Designing a minibinder against holo-[acyl-carrier-protein] synthase

The binder covers a patch of holo-[acyl-carrier-protein] synthase from Dehalococcoides mccartyi where a strand turns into a short helix, which leads on to another strand. The surface mixes exposed backbone with greasy and polar side chains, and the binder is a helical protein of 88 residues. Every structure and outcome here is computed, so the effects on binding may be believable but have not been measured.

Target sequence: MLYTGTDIIEIRRIKAAQARWGKRFLNRIFTPAELSLCKDRLPSLAARFAAKEAVIKALSLPKNQSYSEIETLNLPDGQPSVNLYGQALAKAITLGIKQISVSLSHCREYAIAMVVAQD

Starting binder sequence: MSEKEKALKKLKDLLAKAGRERGLSSFIIKQAYHYVARYGEEGIEELAKDILKEAEEGNYSEERKKEVKEGVKEFRKVVKEALKEVKQ

Computed backbone of the complex, before any changes:
């Protein structure tokens, strides 16, 4: 069975949240590894925010799901890869998920993520 | 390579070997490694509790619930054995 989710976000929403809440916003949403990977590049951060939303949709996670439990880093070849923790991982294991794939893209104003999970 | 990095590499190799021997999926083994590297052994016990809770509270068949319970037992054995060997 395939589980799918997608999300699109305005990059300016990440910029505005960072301006309003500073480092506390970034640390609440992103893992240290995601922050180290993306640094200050807003499109990269926005794409990973969209990836968290896409995983939540694909796995039917609750509305209050911790975003730091869904992490998108890069494989050595540069392809994005999703790691799960906590409740997100527990759901994936119980569903019988054996693979999660993610694709990221952005333009000047928007970032998008697409997730496919397979049991 | 630092001592921490050597221990993590040994853990990764041991988990992969034990997973193959016990029939655990590569997804479960990959997640176990990342989880232990981030949260330590105590995190694995919390994860096991979360999995069992999801299986009980979710809309799953009795066959699936049984599979999950057995899988958690094997997963915990694999991780505990690997951690014991890393400490030696």
């Amino acid at each position: 069975m395939l589980y799918t989710g997608t999300d699109i976000i305005e990059i300016r929403r990440i910029k505005a949240a960072q301006a309003r809440w500073g480092k506390r916003f970034l640390n609440r949403i992103f893992t240290p590894a995601e922050l180290s990977l993306c640094k200050d590049r807003l499109p990269s951060l926005a794409a990973r925010f969209a990836a968290k939303e896409a995983v939540i949709k694909a796995l039917s996670l609750p509305k209050n799901q911790s975003y730091s439990e869904i992490e998108t880093l890069n494989l050595p070849d540069g392809q994005p890869s999703v790691n799960l923790y906590g409740q997100a991982l527990a759901k994936a294991i119980t569903l019988g998920i054996k693979q999660i794939s993610v694709s990221l893209s952005h333009c000047r104003e928007y970032a998008i993520a697409m997730v496919v999970a397979q049991d | 390579m630092s001592e921490k990095e050597k221990a993590l590499k040994k853990l990764k190799d041991l988990l992969a070997k034990a997973g193959r021997e016990r029939g655990l999926s590569s997804f479960i083994i990959k997640q176990a490694y990342h989880y232990v590297a981030r949260y330590g052994e105590e995190g694995i016990e919390e994860l096991a509790k979360d999995i069992l809770k999801e299986a009980e509270e979710g809309n799953y068949s009795e066959e699936r619930k049984k599979e999950v319970k057995e899988g958690v037992k094997e997963f915990r054995k694999v991780v505990k054995e690997a951690l014991k060997e890393v400490k030696q």

At the start, the binder's second helix lays Phe27 on the target's Leu89, Ala92, Ile97, Lys98 and Ile100, while its Gln31, His34, Tyr35, Arg38 and Tyr39 follow the target from Asn83 to Leu89. The binder's third helix faces the target helix through Leu47, Asp50, Ile51 and Glu54. Beyond it, binder Tyr60, Arg64 and Val68 gather around target Thr94. Each design makes replacements in the binder and is compared with the running best, initially this starting sequence.

The design with Lys30→Ser/Tyr35→Gln ranks higher and becomes the running best. Both positions lie in the second helix. Lys30 only grazes the target strand, and serine makes no lasting contact. Gln35 gives up the tyrosine's packing on target Tyr85, Gly86 and Leu89 but keeps its hydrogen bond to the Gly86 backbone. Binder Asp50 also loses a hydrogen bond to target Gln87. The contacts alone do not explain the gain, and either replacement could be responsible.

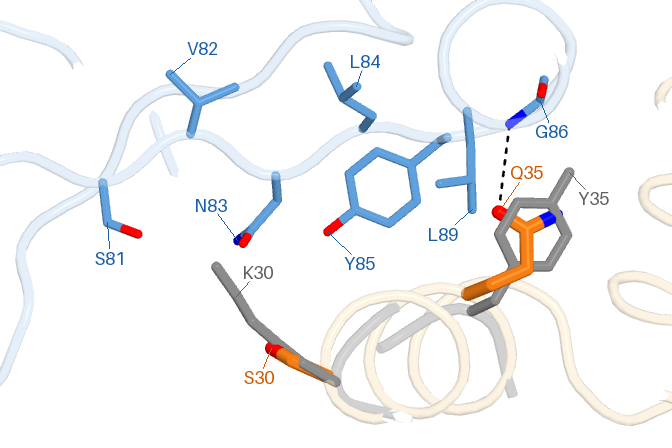
Tyr35→Gln and Lys30→Ser near target Asn83, Tyr85, Gly86 and Leu89, with old side chains gray, new ones orange and target residues blue. Throughout, dashed lines are the polar contacts of just the one model drawn; the text goes by what most predictions agree on, which may be fewer bonds.

With His34→Arg/Gln35→Tyr/Leu47→Arg, the design ranks far lower. The model cannot place it reliably, so its new contacts are unknown. In the running best, His34 rests on target Asn83 and Tyr85, and Leu47 on target Leu89, Ala90 and Ile93. Putting arginine's charge against that greasy patch is a plausible cause, though not an isolated one.

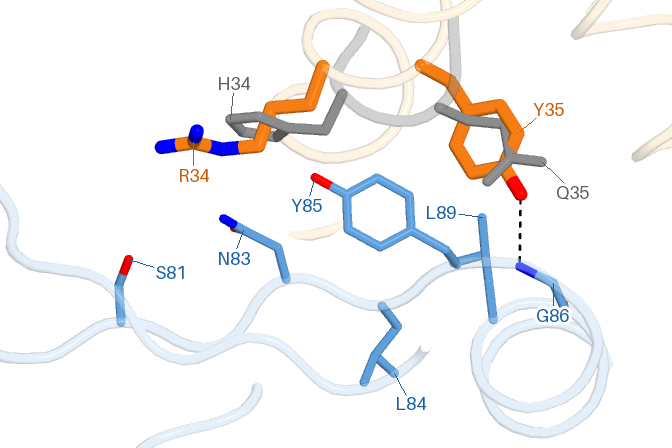
His34→Arg and Gln35→Tyr beside target Asn83, Tyr85, Gly86 and Leu89.

Gln35→Tyr/Leu47→Ile/Ile51→Leu is computed to be strongly unfavorable. Tyr35 packs on target Tyr85 and Leu89 but lacks glutamine's hydrogen bond to Gly86. In the third helix, Ile47 no longer reaches target Ile93, while Leu51 keeps the same partners as isoleucine. Binder Gln31 and Glu54 actually gain contacts. Leucine and isoleucine differ only in branching, so exact shape may matter here, as may the missing hydrogen bond.

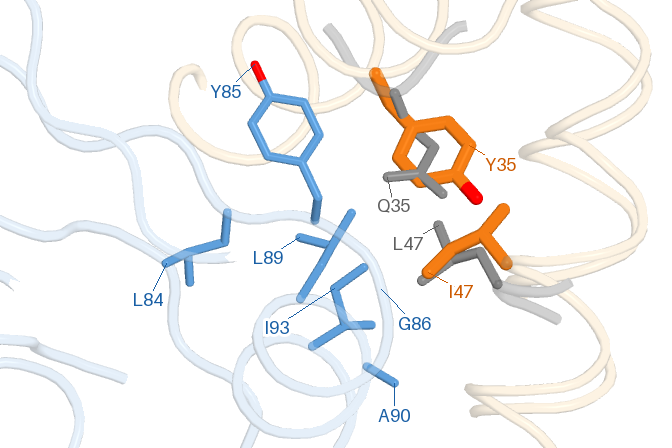
Leu47→Ile and Gln35→Tyr with target Tyr85, Gly86, Leu89, Ala90 and Ile93.

Tyr39→Val/Tyr60→Ser makes the design much less likely to bind, by the model. Tyr39 lies against target Tyr85, and Tyr60, in a loop, covers target Thr94 and Leu95. Neither smaller side chain stays in touch with the target. Binder Gln35 also loses its bond to Gly86, and binder Val68 leaves Thr94. The rings probably supply useful cover at opposite ends of the site.

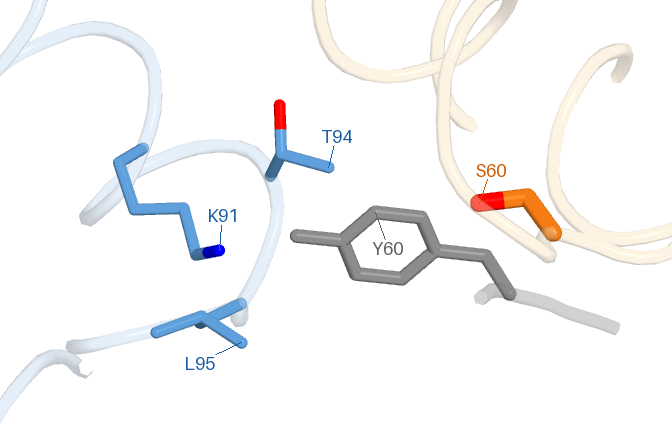
Tyr60→Ser near target Lys91, Thr94 and Leu95.

The design carrying Leu47→Pro/Ala55→Val ranks far worse. Proline only brushes target Leu89, where leucine sits across Leu89, Ala90 and Ile93. It also lacks a backbone NH and may disturb the third helix. Val55, like the alanine before it, hardly meets target Thr94. Binder Tyr60 gains a hydrogen bond to Thr94, while Gln35 loses its own to Gly86. The proline is the likelier cause.

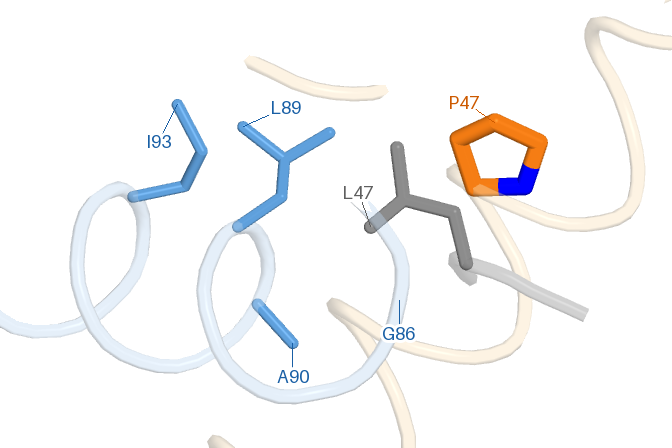
Leu47→Pro opposite target Leu89, Ala90 and Ile93.

His34→Arg/Glu54→Ile/Arg64→Lys ranks lower. Arg34 keeps histidine's packing and adds a hydrogen bond to target Asn83. Ile54 packs on the target helix but cannot form glutamate's salt bridge with Lys91. In the fourth helix, Arg64 bonds to the backbone of target Ile93 and Thr94, whereas lysine holds only Thr94. Arginine's broad tip suits the exposed carbonyls at a helix end, and these polar losses may outweigh the added bond.

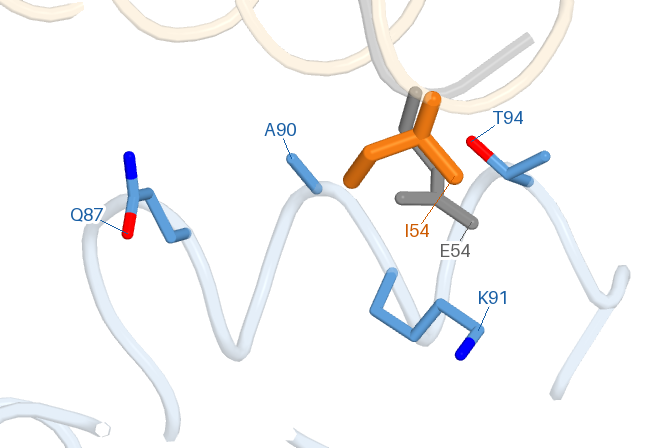
Glu54→Ile beside target Ala90, Lys91 and Thr94.

By the model, Gln31→Asn/Val86→Ala is more likely to bind, and this design becomes the running best. Asn31 does what glutamine does, bonding to the backbone of target Leu84 and packing on Leu89. A shorter amide has less freedom to lose on binding, which might help. Binder position 86, in the fourth helix, has no lasting target contact with either residue, and binder Val68 slips off Thr94. The contacts leave the source of the gain open.

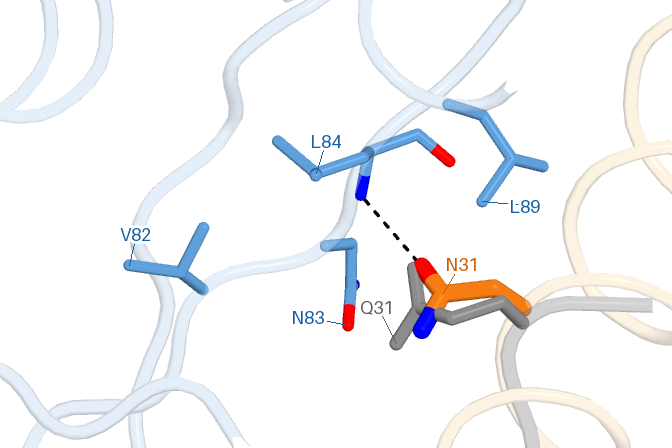
Gln31→Asn with target Val82, Asn83, Leu84 and Leu89.

Ala18→Arg/Ile28→Val/Asp50→Phe ranks about level, so it is not carried forward. Position 18, in the first helix, stays off the target, and Val28, in the second, just begins to touch target Ile93. Phe50 lies on target Gly86 and Gln87, which aspartate only skims. Binder His34 gains a hydrogen bond to Asn83 and Val68 returns to Thr94, but binder Ile51 loses a backbone hydrogen bond to Thr94. Gains and losses may cancel.

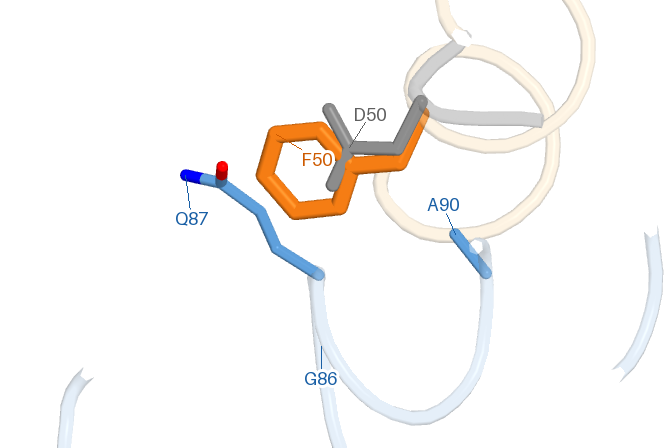
Asp50→Phe next to target Gly86, Gln87 and Ala90.

The design with Ser25→Asp/Val68→His is computed to be very unfavorable. Asp25, in a loop, packs on target Lys98 just as serine does, forming no salt bridge despite the opposite charges. Binder His68 packs on target Thr94 and bonds to its backbone, where valine scarcely reaches. However, binder Arg64 loses its bond to Ile93, and Ile51 its bond to Thr94. The bulkier histidine may crowd its neighbors around the end of the target helix.

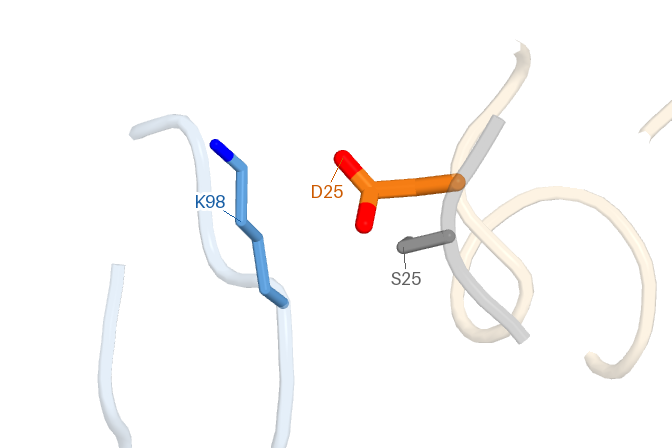
Ser25→Asp beside target Lys98.

Ile28→Val/Asp50→Phe/Phe75→Leu ranks better and takes over as the running best. Val28 now packs on target Ile93, which isoleucine does not steadily touch. Phe50 again covers target Gly86 and Gln87, where glycine's lack of a side chain leaves room for a ring. The changes at binder His34, Ile51 and Val68 recur too. Position 75, in the fourth helix, stays clear of the target. Since the same replacements at 28 and 50 give no gain alongside Arg18, either Leu75 helps indirectly or Arg18 masks a benefit.

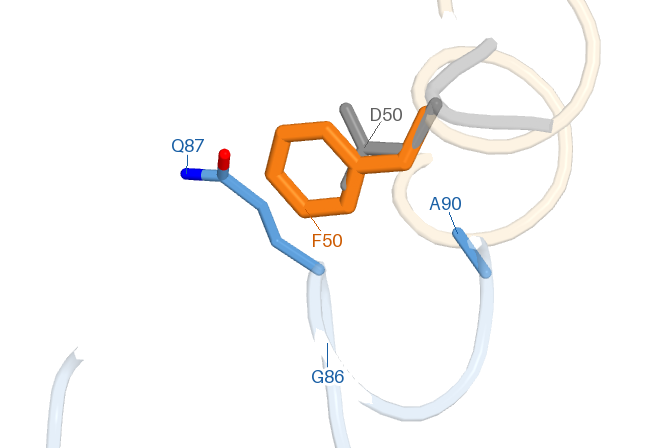
Asp50→Phe against target Gly86, Gln87 and Ala90.

With Phe27→Val/Gln35→Leu/Ile51→Phe, the design is far less likely to bind, by the model, and has no dependable placement. The old contacts suggest several reasons. Valine is probably too small for the hollow that Phe27 fills between target Leu89, Ala92 and Ile97. Leucine's side chain cannot hydrogen-bond to Gly86, and phenylalanine may be too bulky where Ile51 meets target Ala90 and Ile93.

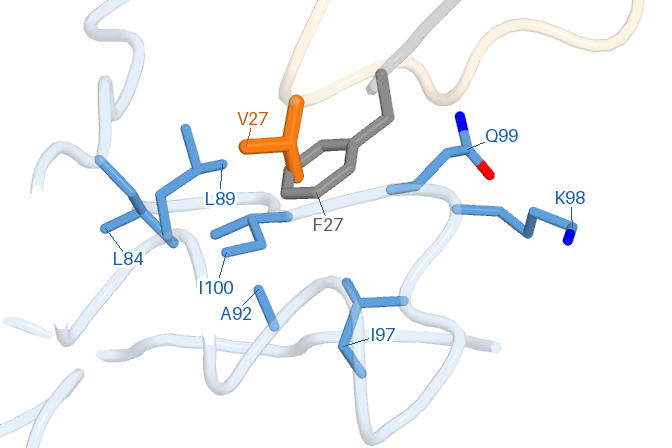
Phe27→Val among target Leu89, Ala92, Ile97, Lys98 and Ile100.

Phe27→Tyr/Ile51→Lys/Tyr60→Phe ranks much lower. Its position on the target is uncertain, so any explanation rests on the running best. Tyr27 would bring a hydroxyl into a largely nonpolar hollow, and Lys51 a charge against target Ala90 and Ile93. Phe60 retains the ring that covers target Thr94 and Leu95, making it seem the mildest replacement.

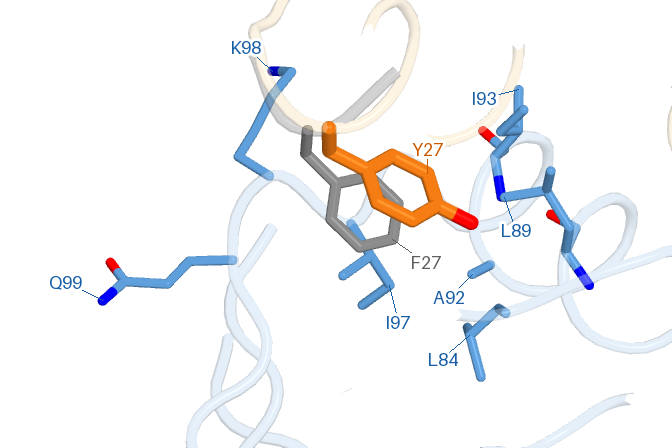
Phe27→Tyr near target Leu89, Ala92 and Ile97, with the variant overlaid on the earlier design's pose.

The design with Arg38→Lys/Leu47→Met ranks much worse. In the running best, Arg38 bonds to the backbone of target Ser68, forms a salt bridge with Glu71 and lies on Tyr85. Lysine keeps only the Tyr85 packing, suggesting that positive charge cannot substitute for arginine's reach and shape. Met47 holds target Leu89 but lets go of Ala90. Binder Gln35 and Tyr39 also lose their contacts with Gly86 and Tyr85, respectively.

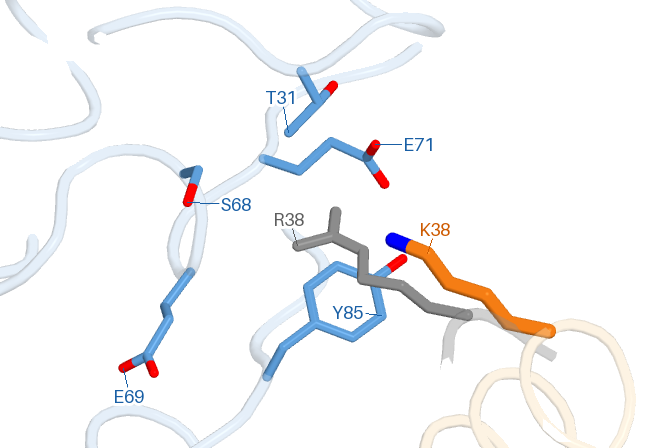
Arg38→Lys with target Ser68, Glu71 and Tyr85.

Asn31→Lys/Phe50→Glu is computed to be highly unfavorable. Lys31 still packs on target Leu89, but bonds to the backbone of Val82 instead of Leu84. Glu50 touches target Gln87 and leaves Gly86 uncovered. Binder Phe27 loses contact with Leu89, while His34 and Gln35 lose their hydrogen bonds. The long lysine may unsettle the second helix, although the glutamate could share the cost.

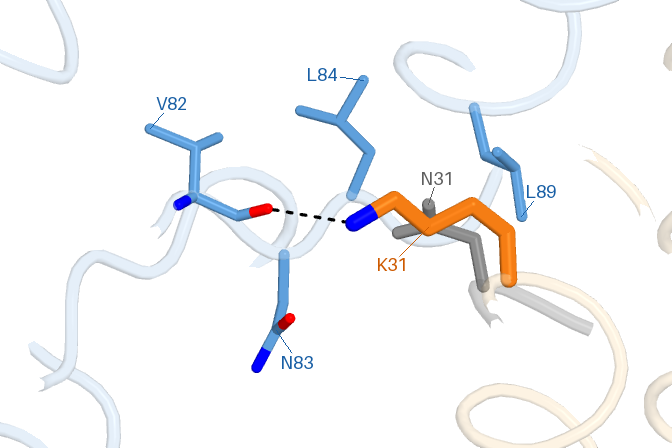
Asn31→Lys along target Val82, Asn83, Leu84 and Leu89.

Arg38→Glu/Glu54→Gln/Val68→Tyr ranks far lower, and the model finds no convincing way to seat it. Both starting charges form salt bridges in the running best. Glu38 would face the like charge of target Glu71, and neutral Gln54 would give up the ionic pairing with target Lys91. Binder Tyr68 would also put a large ring where valine fits against Thr94.

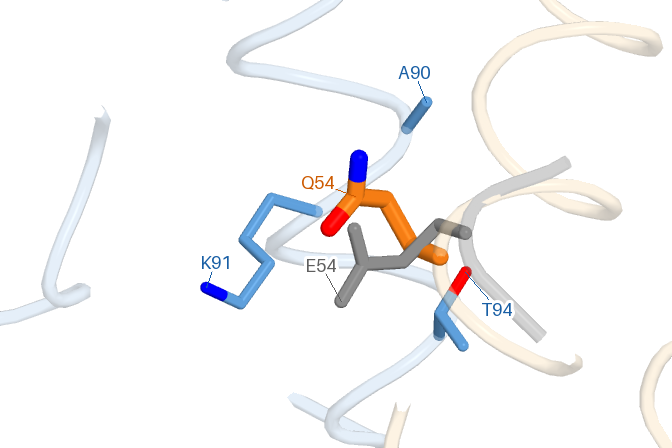
Glu54→Gln near target Ala90, Lys91 and Thr94, with the variant overlaid on the earlier design's pose.

The model makes Leu47→Met/Glu54→Lys much less likely to bind. Met47 again loses target Ala90, this time touching Leu89 and Ile93. Lys54 packs widely along the target helix and bonds to Gln87, but places a positive charge beside Lys91 where there was a salt bridge. Binder Ile51 regains its bond to Thr94, while Phe27 leaves Leu89 and Val68 leaves Thr94. The new contacts seem unable to make up for the altered charge and packing.

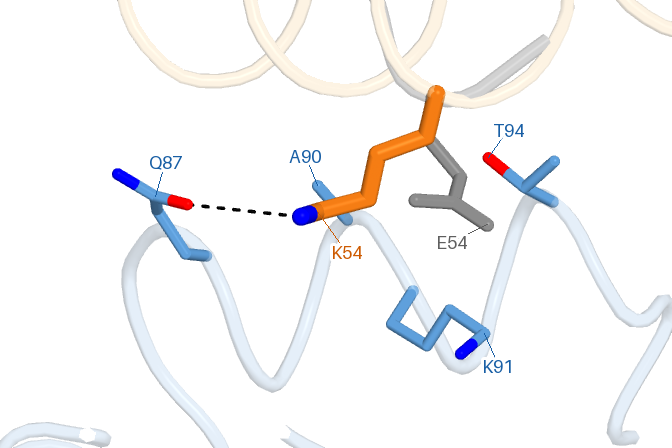
Glu54→Lys beside target Gln87, Ala90, Lys91 and Thr94.

The best design overall carries Ile28→Val/Lys30→Ser/Gln31→Asn/Tyr35→Gln/Asp50→Phe/Phe75→Leu/Val86→Ala. It ranks far higher than the start, and its interface is predicted with confidence.

Final binder sequence: MSEKEKALKKLKDLLAKAGRERGLSSFVISNAYHQVARYGEEGIEELAKFILKEAEEGNYSEERKKEVKEGVKELRKVVKEALKEAKQ

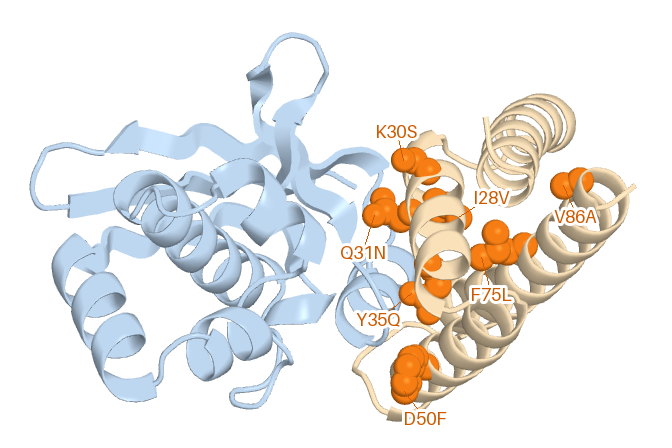
The whole final complex, with the target pale blue, the binder pale orange and side chains that differ from the start as orange spheres.

For this target, the predictions favor closely fitting nonpolar side chains around its helix. Binder Phe27 fills the hollow by target Leu89, Ala92 and Ile97, while Val28, Leu47 and Ile51 cover target Leu89, Ala90 and Ile93. Rings at binder positions 39, 50 and 60 rest on target Tyr85, Gly86 and Leu95, respectively.

Around this packing, the predictions favor polar groups of the right reach. Binder Asn31 and Gln35 offer amides to the backbone of target Leu84 and Gly86, His34 meets Asn83, and Arg64 binds the backbone at Ile93 and Thr94. Binder Arg38 pairs with target Glu71, and binder Glu54 with target Lys91.

They argue against removing or reversing those charges, putting charge or proline into the greasy patch, shrinking the rings, or adding bulk at binder position 68. Even conservative swaps, such as lysine for arginine or methionine for leucine, appear in lower-ranked designs. Because every replacement comes with others, these preferences are inferences from combinations rather than proven effects of single residues.